User: The target is a His/Gly/Thr/Pro-type tRNA ligase C-terminal domain-containing protein from Gammaproteobacteria, possibly just one domain of it.

Target sequence: GSMERFIGILIENFAGHFPFWFAPKQVVICPITSEADDYGLEVLAACRKAGLRADADLRNEKISYKVREHSLGKVPVILAVGKKE

Starting minibinder: DDKLIDFIVEFIKYALSQGVKFVIFLDEDINEDLFKGLSDWDLVVFIVSDFKSVDFKELKKLIKKYNIKQPVIVIAFDEKTGDVSYKVVNKNQ

Computed backbone of the complex, before any changes:
């Protein structure tokens, strides 16, 4: 729909990197607090079921540290999740 | 079935196919700590349940404070209907 077209236009304007098919880790799920660990693991399971190479970062670290570490690494998608419900 | 998780998985697959790095925040509470880890290379997406939950004035202040060069996308996802809406936020728009 229009969302996919809009996102595609936005991506073209910011120029993508090389395709991420070969990345050893494609997605890291980072719970913002420990209350989100279970929801994060639910999302991780869904990512893996869809064929994505995904991990979760359940370390007791500040979200800013987790995001920075993975953002500077080779992980193309970082998903930070808050408490669900 | 969780419509939000399904949406997130499809969004990630699309992003990976396009070779674009994303930091995606699935949290209703947009605060300064979320910005401290960002780099200039990351495209930033916030996913919320409703635009009314977002303080856009504060979001613009944070974008300015942390010198976020690219537009920030805010997506509102209605879990009951699966409806998706979005807004693009720039420091000077």
């Amino acid at each position: 729909g229009s969302m996919e077209r809009f996102i595609g236009i936005l991506i073209e304007n910011f120029a993508g990197h090389f395709p991420f098919w070969f990345a050893p880790k494609q997605v890291v799920i980072c719970p913002i607090t420990s209350e989100a660990d279970d929801y994060g693991l639910e999302v991780l399971a869904a990512c893996r079921k869809a064929g994505l190479r995904a991990d979760a970062d359940l370390r007791n670290e500040k979200i800013s540290y987790k995001v920075r570490e993975h953002s500077l690494g080779k992980v193309p998608v970082i998903l930070a999740v808050g408490k669900k419900e | 079935d969780d419509k939000l998780i399904d949406f997130i998985v499809e969004f990630i697959k699309y992003a990976l196919s396009q070779g674009v790095k994303f930091v995606i925040f699935l949290d209703e509470d947009i605060n300064e700590d979320l910005f401290k880890g960002l780099s200039d290379w990351d495209l930033v997406v916030f996913i919320v349940s409703d635009f009314k939950s977002v303080d856009f004035k504060e979001l613009k202040k944070l974008i300015k404070k942390y010198n976020i060069k690219q537009p920030v996308i805010v997506i509102a996802f209605d879990e009951k209907t699966g409806d998706v809406s979005y807004k693009v936020v720039n420091k000077n728009q």

Expert: The structures and binding effects that follow may be plausible, but all are computed predictions rather than measurements.

User: What does the binder swap G19M do?

Expert: Predicted affinity decreases, so the starting design remains the incumbent. This loop glycine only grazes the target, while methionine lies against target H17, F18, P19 and F20. Binder L16 loses its contact with target F20, so the added bulk may disturb the neighbouring fit.

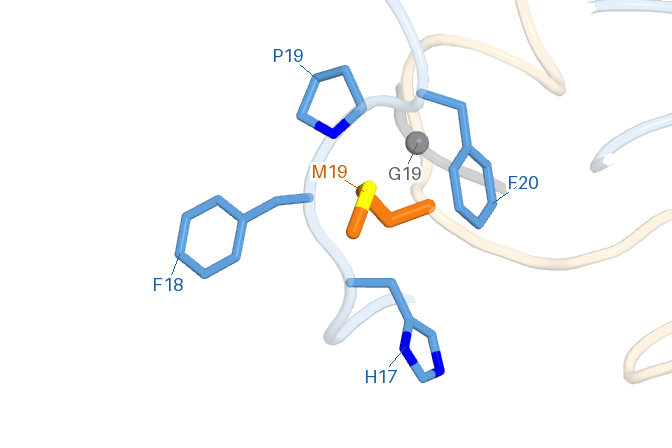
G19M beside target H17, F18, P19 and F20, with the old side chain gray, the new one orange and target residues blue. Each close-up shows one of several predicted models, with close polar atoms joined by dashes; the text follows the consensus of the predictions, so the two can differ.

User: And L16F/F25H/L43T?

Expert: Predicted affinity is about the same, and the incumbent stays. On the binder's first helix, F16 keeps leucine's contacts with target F20, Q26, P76 and V77 and adds W21 and L52. On the binder's strands, H25 largely lets go of target A80, while T43 still meets target F14. Gains and losses may cancel.

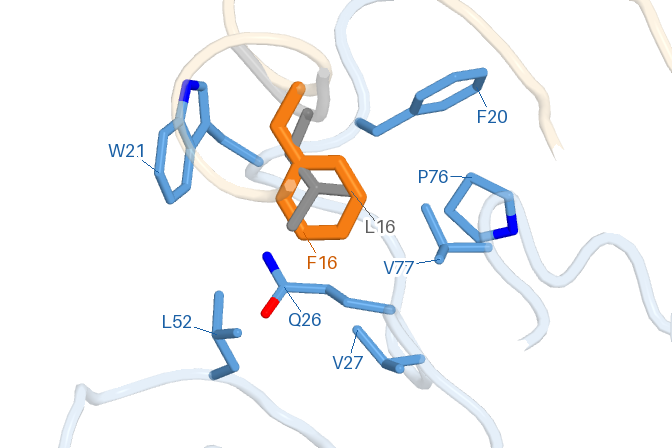
L16F among target F20, W21, Q26, V27, L52, P76 and V77.

User: What about I24Y/F25I/Y86W?

Expert: The trio is predicted to diminish binding and is dropped. In the binder's first strand, Y24 retains the backbone hydrogen bonds to target I78 and A80, but I25 only brushes A80. Binder W86 keeps target F6 and loses M3. No single swap can be blamed.

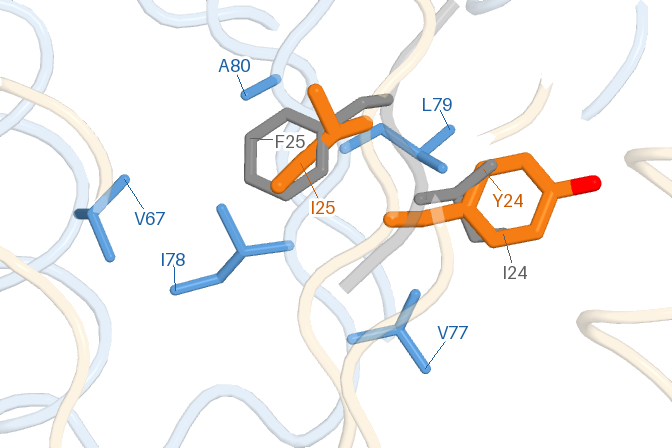
I24Y and F25I near target V67, V77, I78, L79 and A80.

User: How does G19L fare?

Expert: Predicted affinity decreases. Leucine reaches target P19, but binder S17 and Q18 lose target W21 and I11, respectively. Together with methionine, this suggests that the turn after the helix prefers glycine's small size or backbone freedom.

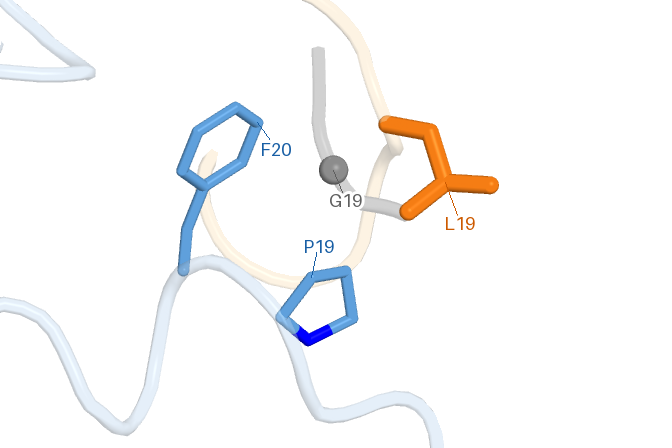
G19L by target P19 and F20, with the old binder laid onto the new pose.

User: What happens with L16M/F25L/S39A?

Expert: These swaps are predicted to diminish binding. Binder M16 gains a backbone hydrogen bond with target F20 but gives up V77. Binder L25 still touches target A80, and binder A39 lacks the hydroxyl that bonded to target S71. Any of the three could contribute.

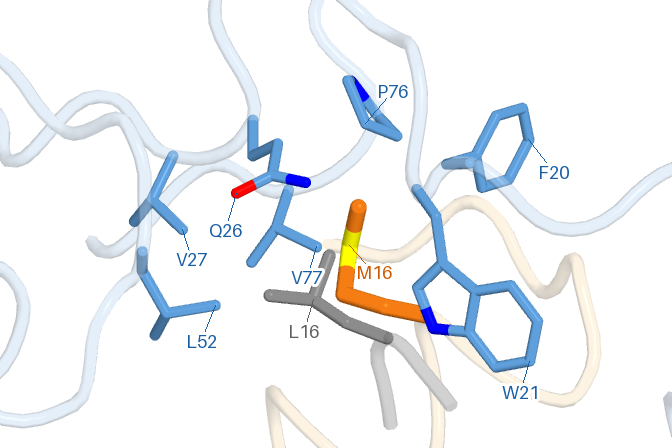
L16M with target F20, W21, Q26, V27, L52, P76 and V77.

User: What does G37K do?

Expert: It is predicted to diminish binding. Glycine, in the binder's second helix, sits lightly against target S64, V67 and R68. Lysine presses on R68, bringing two positive charges together, which probably adds repulsion to any crowding.

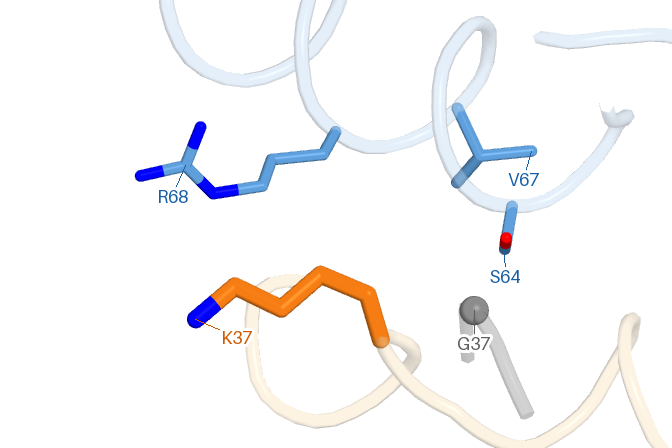
G37K facing target S64, V67 and R68.

User: And I24P?

Expert: Predicted affinity decreases. Binder I24 pairs its backbone with target I78 and A80. Proline keeps the A80 bond and touches target V77 and L79, but has no amide hydrogen to donate, and the I78 bond disappears. That likely weakens the pairing of the two strands.

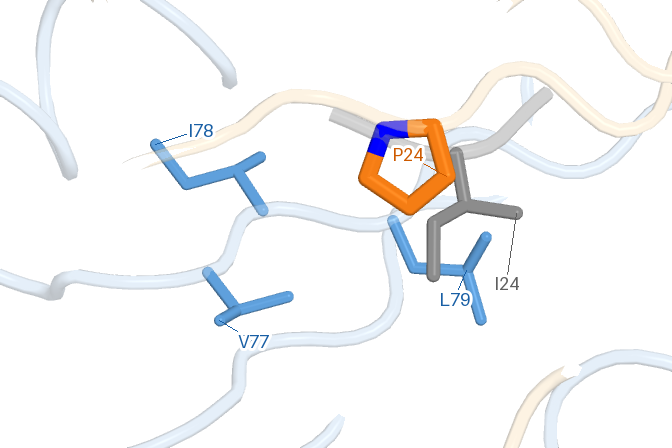
I24P alongside target V77, I78 and L79.

User: How about P71L?

Expert: Predicted affinity is essentially unchanged, so the starting design is still the incumbent. Proline in this binder loop rests on target F14. Leucine does too and adds target N13, to no evident benefit.

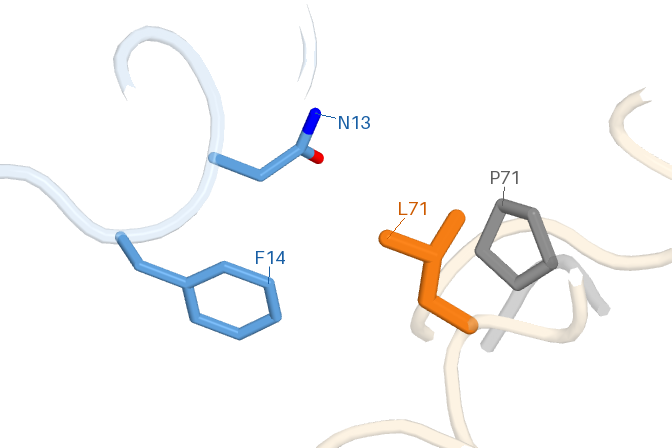
P71L next to target N13 and F14.

User: What comes of L16N?

Expert: Predicted affinity decreases sharply. Leucine fills a mostly hydrophobic patch formed by target F20, Q26, P76 and V77. Asparagine loses all that packing, leaving only a backbone hydrogen bond with F20. A short polar side chain seems a poor substitute on this surface.

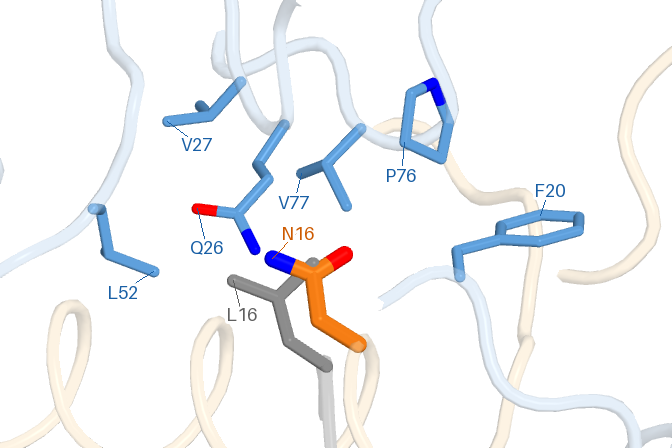
L16N amid target F20, Q26, V27, L52, P76 and V77.

User: And Y14S?

Expert: This swap is predicted to diminish binding. The tyrosine, on the binder's first helix, covers target I7 and I11 and hydrogen-bonds to the backbone of target G8. Serine hardly reaches them, probably leaving those isoleucines less buried.

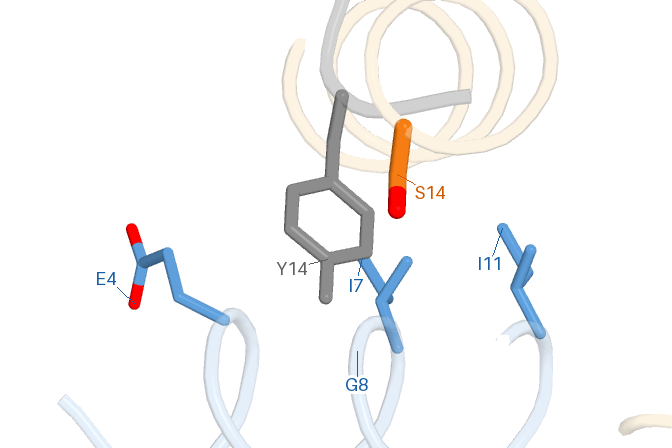
Y14S opposite target E4, I7, G8 and I11.

User: What about Y14D?

Expert: Predicted affinity decreases relative to the incumbent. Aspartate touches target I7 but loses I11 and the G8 bond. Both replacements are small and polar, so the missing ring and its reach are the likely common cause.

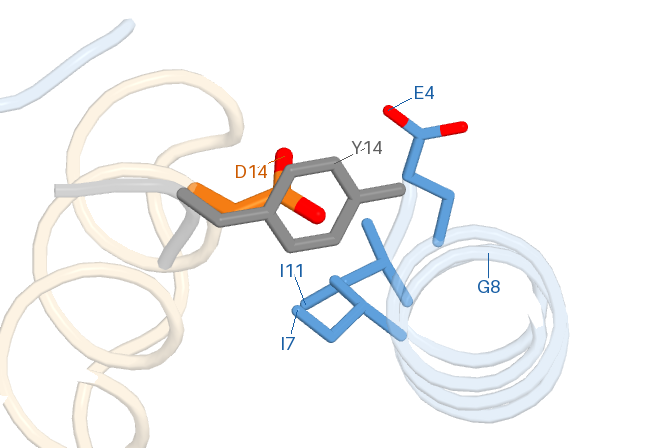
Y14D near target E4, I7, G8 and I11.

User: What do Q18I/G19L/V20W do together?

Expert: They are predicted to diminish binding greatly. Binder Q18 and V20 both rest on target I11, whereas I18 only skims it and W20 moves to target F14. Binder L19 takes up target F20, which binder L16 and K21 lose. G19L is unfavorable alone, and the other swaps may compound the crowding.

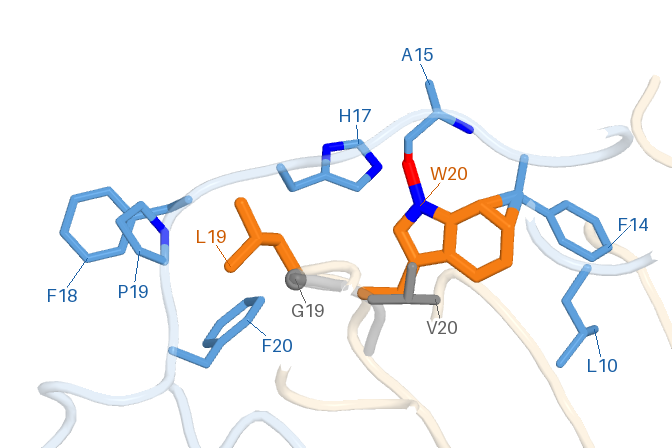
V20W and G19L with target L10, F14, A15, H17, F18, P19 and F20.

User: And F25Q/S39N/Q70P?

Expert: Predicted affinity decreases. Binder position 25 trades target A80 for I32. In the binder's loops, N39 loses serine's hydrogen bond to target S71, and P70 loses glutamine's contact with target F14. Their separate effects cannot be untangled.

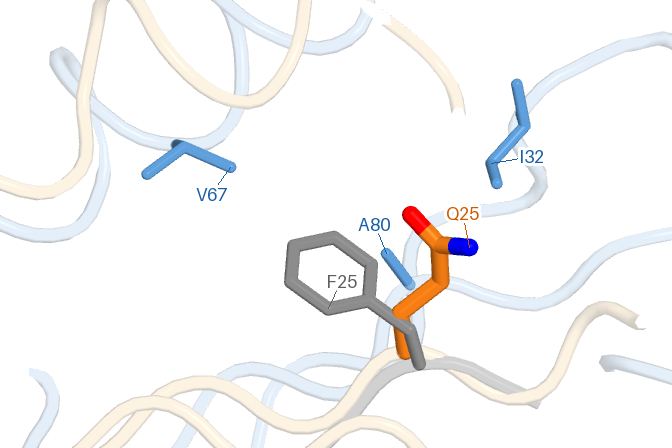
F25Q near target I32, V67 and A80.

User: How does G37W fare?

Expert: Tryptophan here is predicted to diminish binding. It leans on target S64 and R68 more than glycine does, while binder V23 loses target V67. Since both a charged and a neutral replacement fare worse, limited room may matter more than charge alone.

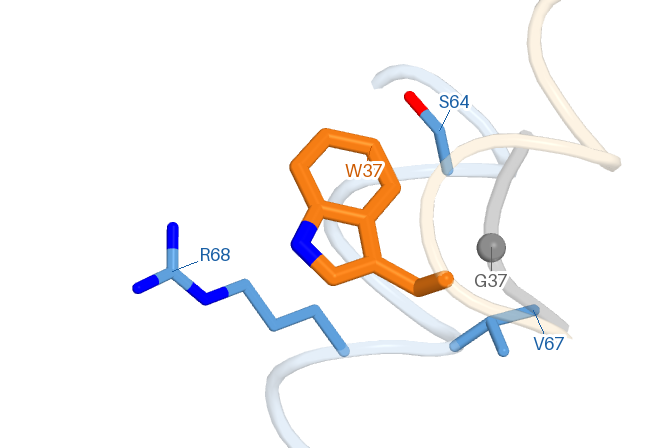
G37W against target S64, V67 and R68.

User: What about D27I?

Expert: Predicted affinity decreases by a large margin, and the binder shifts its pose. Aspartate, in the binder's first strand, lies against target I32 and G82, whereas isoleucine ends up at target F6. D27 may help position the strand, though the contacts do not show how.

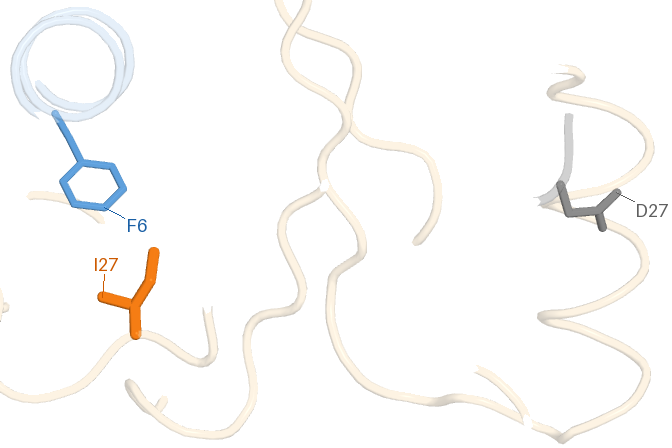
D27I with target F6, the old binder laid onto the new pose.

User: What does F25L do alone?

Expert: It is predicted to diminish binding, leaving the starting design as incumbent. Both side chains touch target A80, but neighbouring binder V23 loses target V67 and I78. The ring may support local packing. This swap could also account for some of the decline with L16M/F25L/S39A.

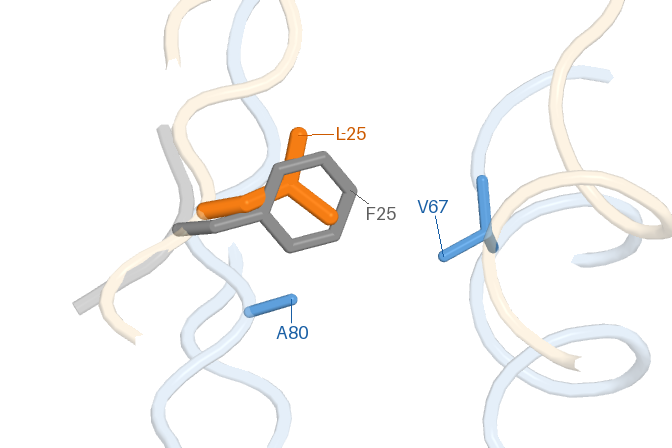
F25L beside target V67 and A80.

User: And V9M/L16Q/G19T?

Expert: Predicted affinity decreases steeply. Binder M9 trades target A46 for A50, and binder I5 loses target Y39, E42 and V43. Binder Q16 gives up target Q26 and P76, while binder T19 adds hydrogen bonds to target H17. A polar residue at 16 and a side chain at 19 echo earlier declines, but neither is isolated here.

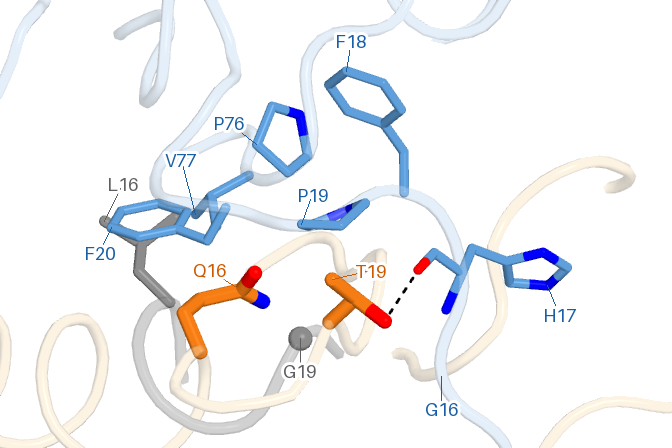
L16Q and G19T with target G16, H17, F18, P19, F20, P76 and V77.

User: What happens with F22V?

Expert: Predicted affinity increases, and this design becomes the incumbent. In the binder's first strand, valine keeps the backbone hydrogen bonds with target P76 and I78 and exchanges contact with target I11 for V77. Binder F7 gains target F6 and I7, and binder I8 gains target L79. Similar gains appear in lower-ranked designs, so they do not explain the result alone. Valine's smaller size and preference for strands may improve the fit.

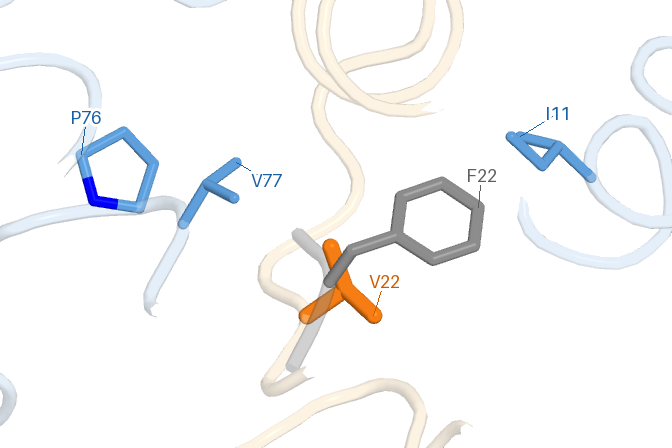
F22V among target I11, P76 and V77.

User: What does V9I/F25Y/W41F do on that background?

Expert: The combination is predicted to boost binding and becomes the incumbent. Binder I9 keeps target A46 and C47 and adds A50. Binder Y25 stays aromatic while moving from target A80 to I32. In a binder loop, F41 retains the contacts with target V67, S71 and I78 that tryptophan makes in the F22V design, losing P76. Hydrophobic surfaces may fit together better, but no one swap can take the credit.

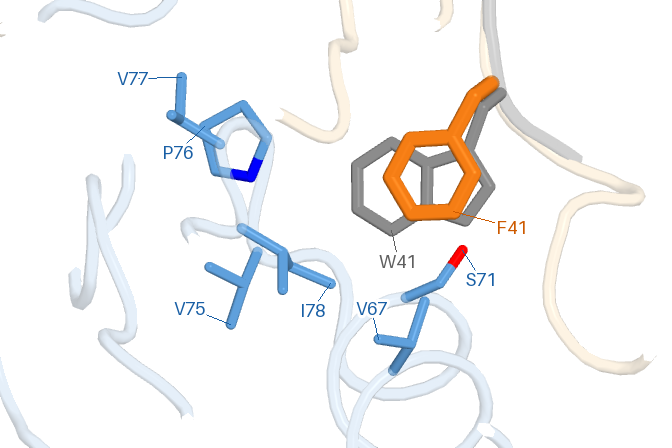
W41F beside target V67, S71, V75, P76, V77 and I78.

User: Which design is best overall?

Expert: The one carrying V9I/F22V/F25Y/W41F, which has higher predicted affinity than the start and a confidently modelled interface.

Its sequence: DDKLIDFIIEFIKYALSQGVKVVIYLDEDINEDLFKGLSDFDLVVFIVSDFKSVDFKELKKLIKKYNIKQPVIVIAFDEKTGDVSYKVVNKNQ

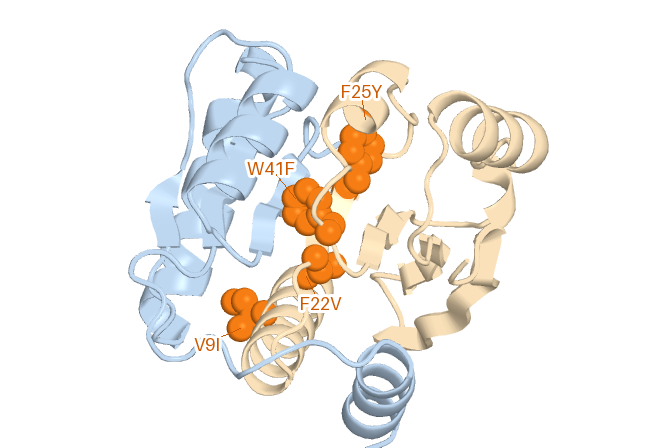
The final complex, with the target pale blue, the binder pale orange and side chains that differ from the start as orange spheres.

User: What does this target want from a binder?

Expert: The predictions favor a strand that pairs with the target's backbone, flanked by a helix covering its hydrophobic surface. Binder positions 22, 24 and 26 bond to target P76, I78, A80 and G82, with valine preferred over phenylalanine at 22 and proline disfavored at 24. An aromatic residue appears to suit binder position 25, and D27 is best retained.

On the binder's helix, the models favor a sizeable hydrophobic residue at 16 for the patch around target F20, P76 and V77, and tyrosine at 14 over target I7 and I11. The best design also sets binder I9 against target A46, C47 and A50, and binder F41 against target V67, S71 and I78, although neither is tested alone.

The predictions argue against small polar residues at binder positions 14 and 16, positive charge beside target R68, and bulky replacements for binder G19 and G37. At those two glycines, extra contact comes with lower predicted affinity.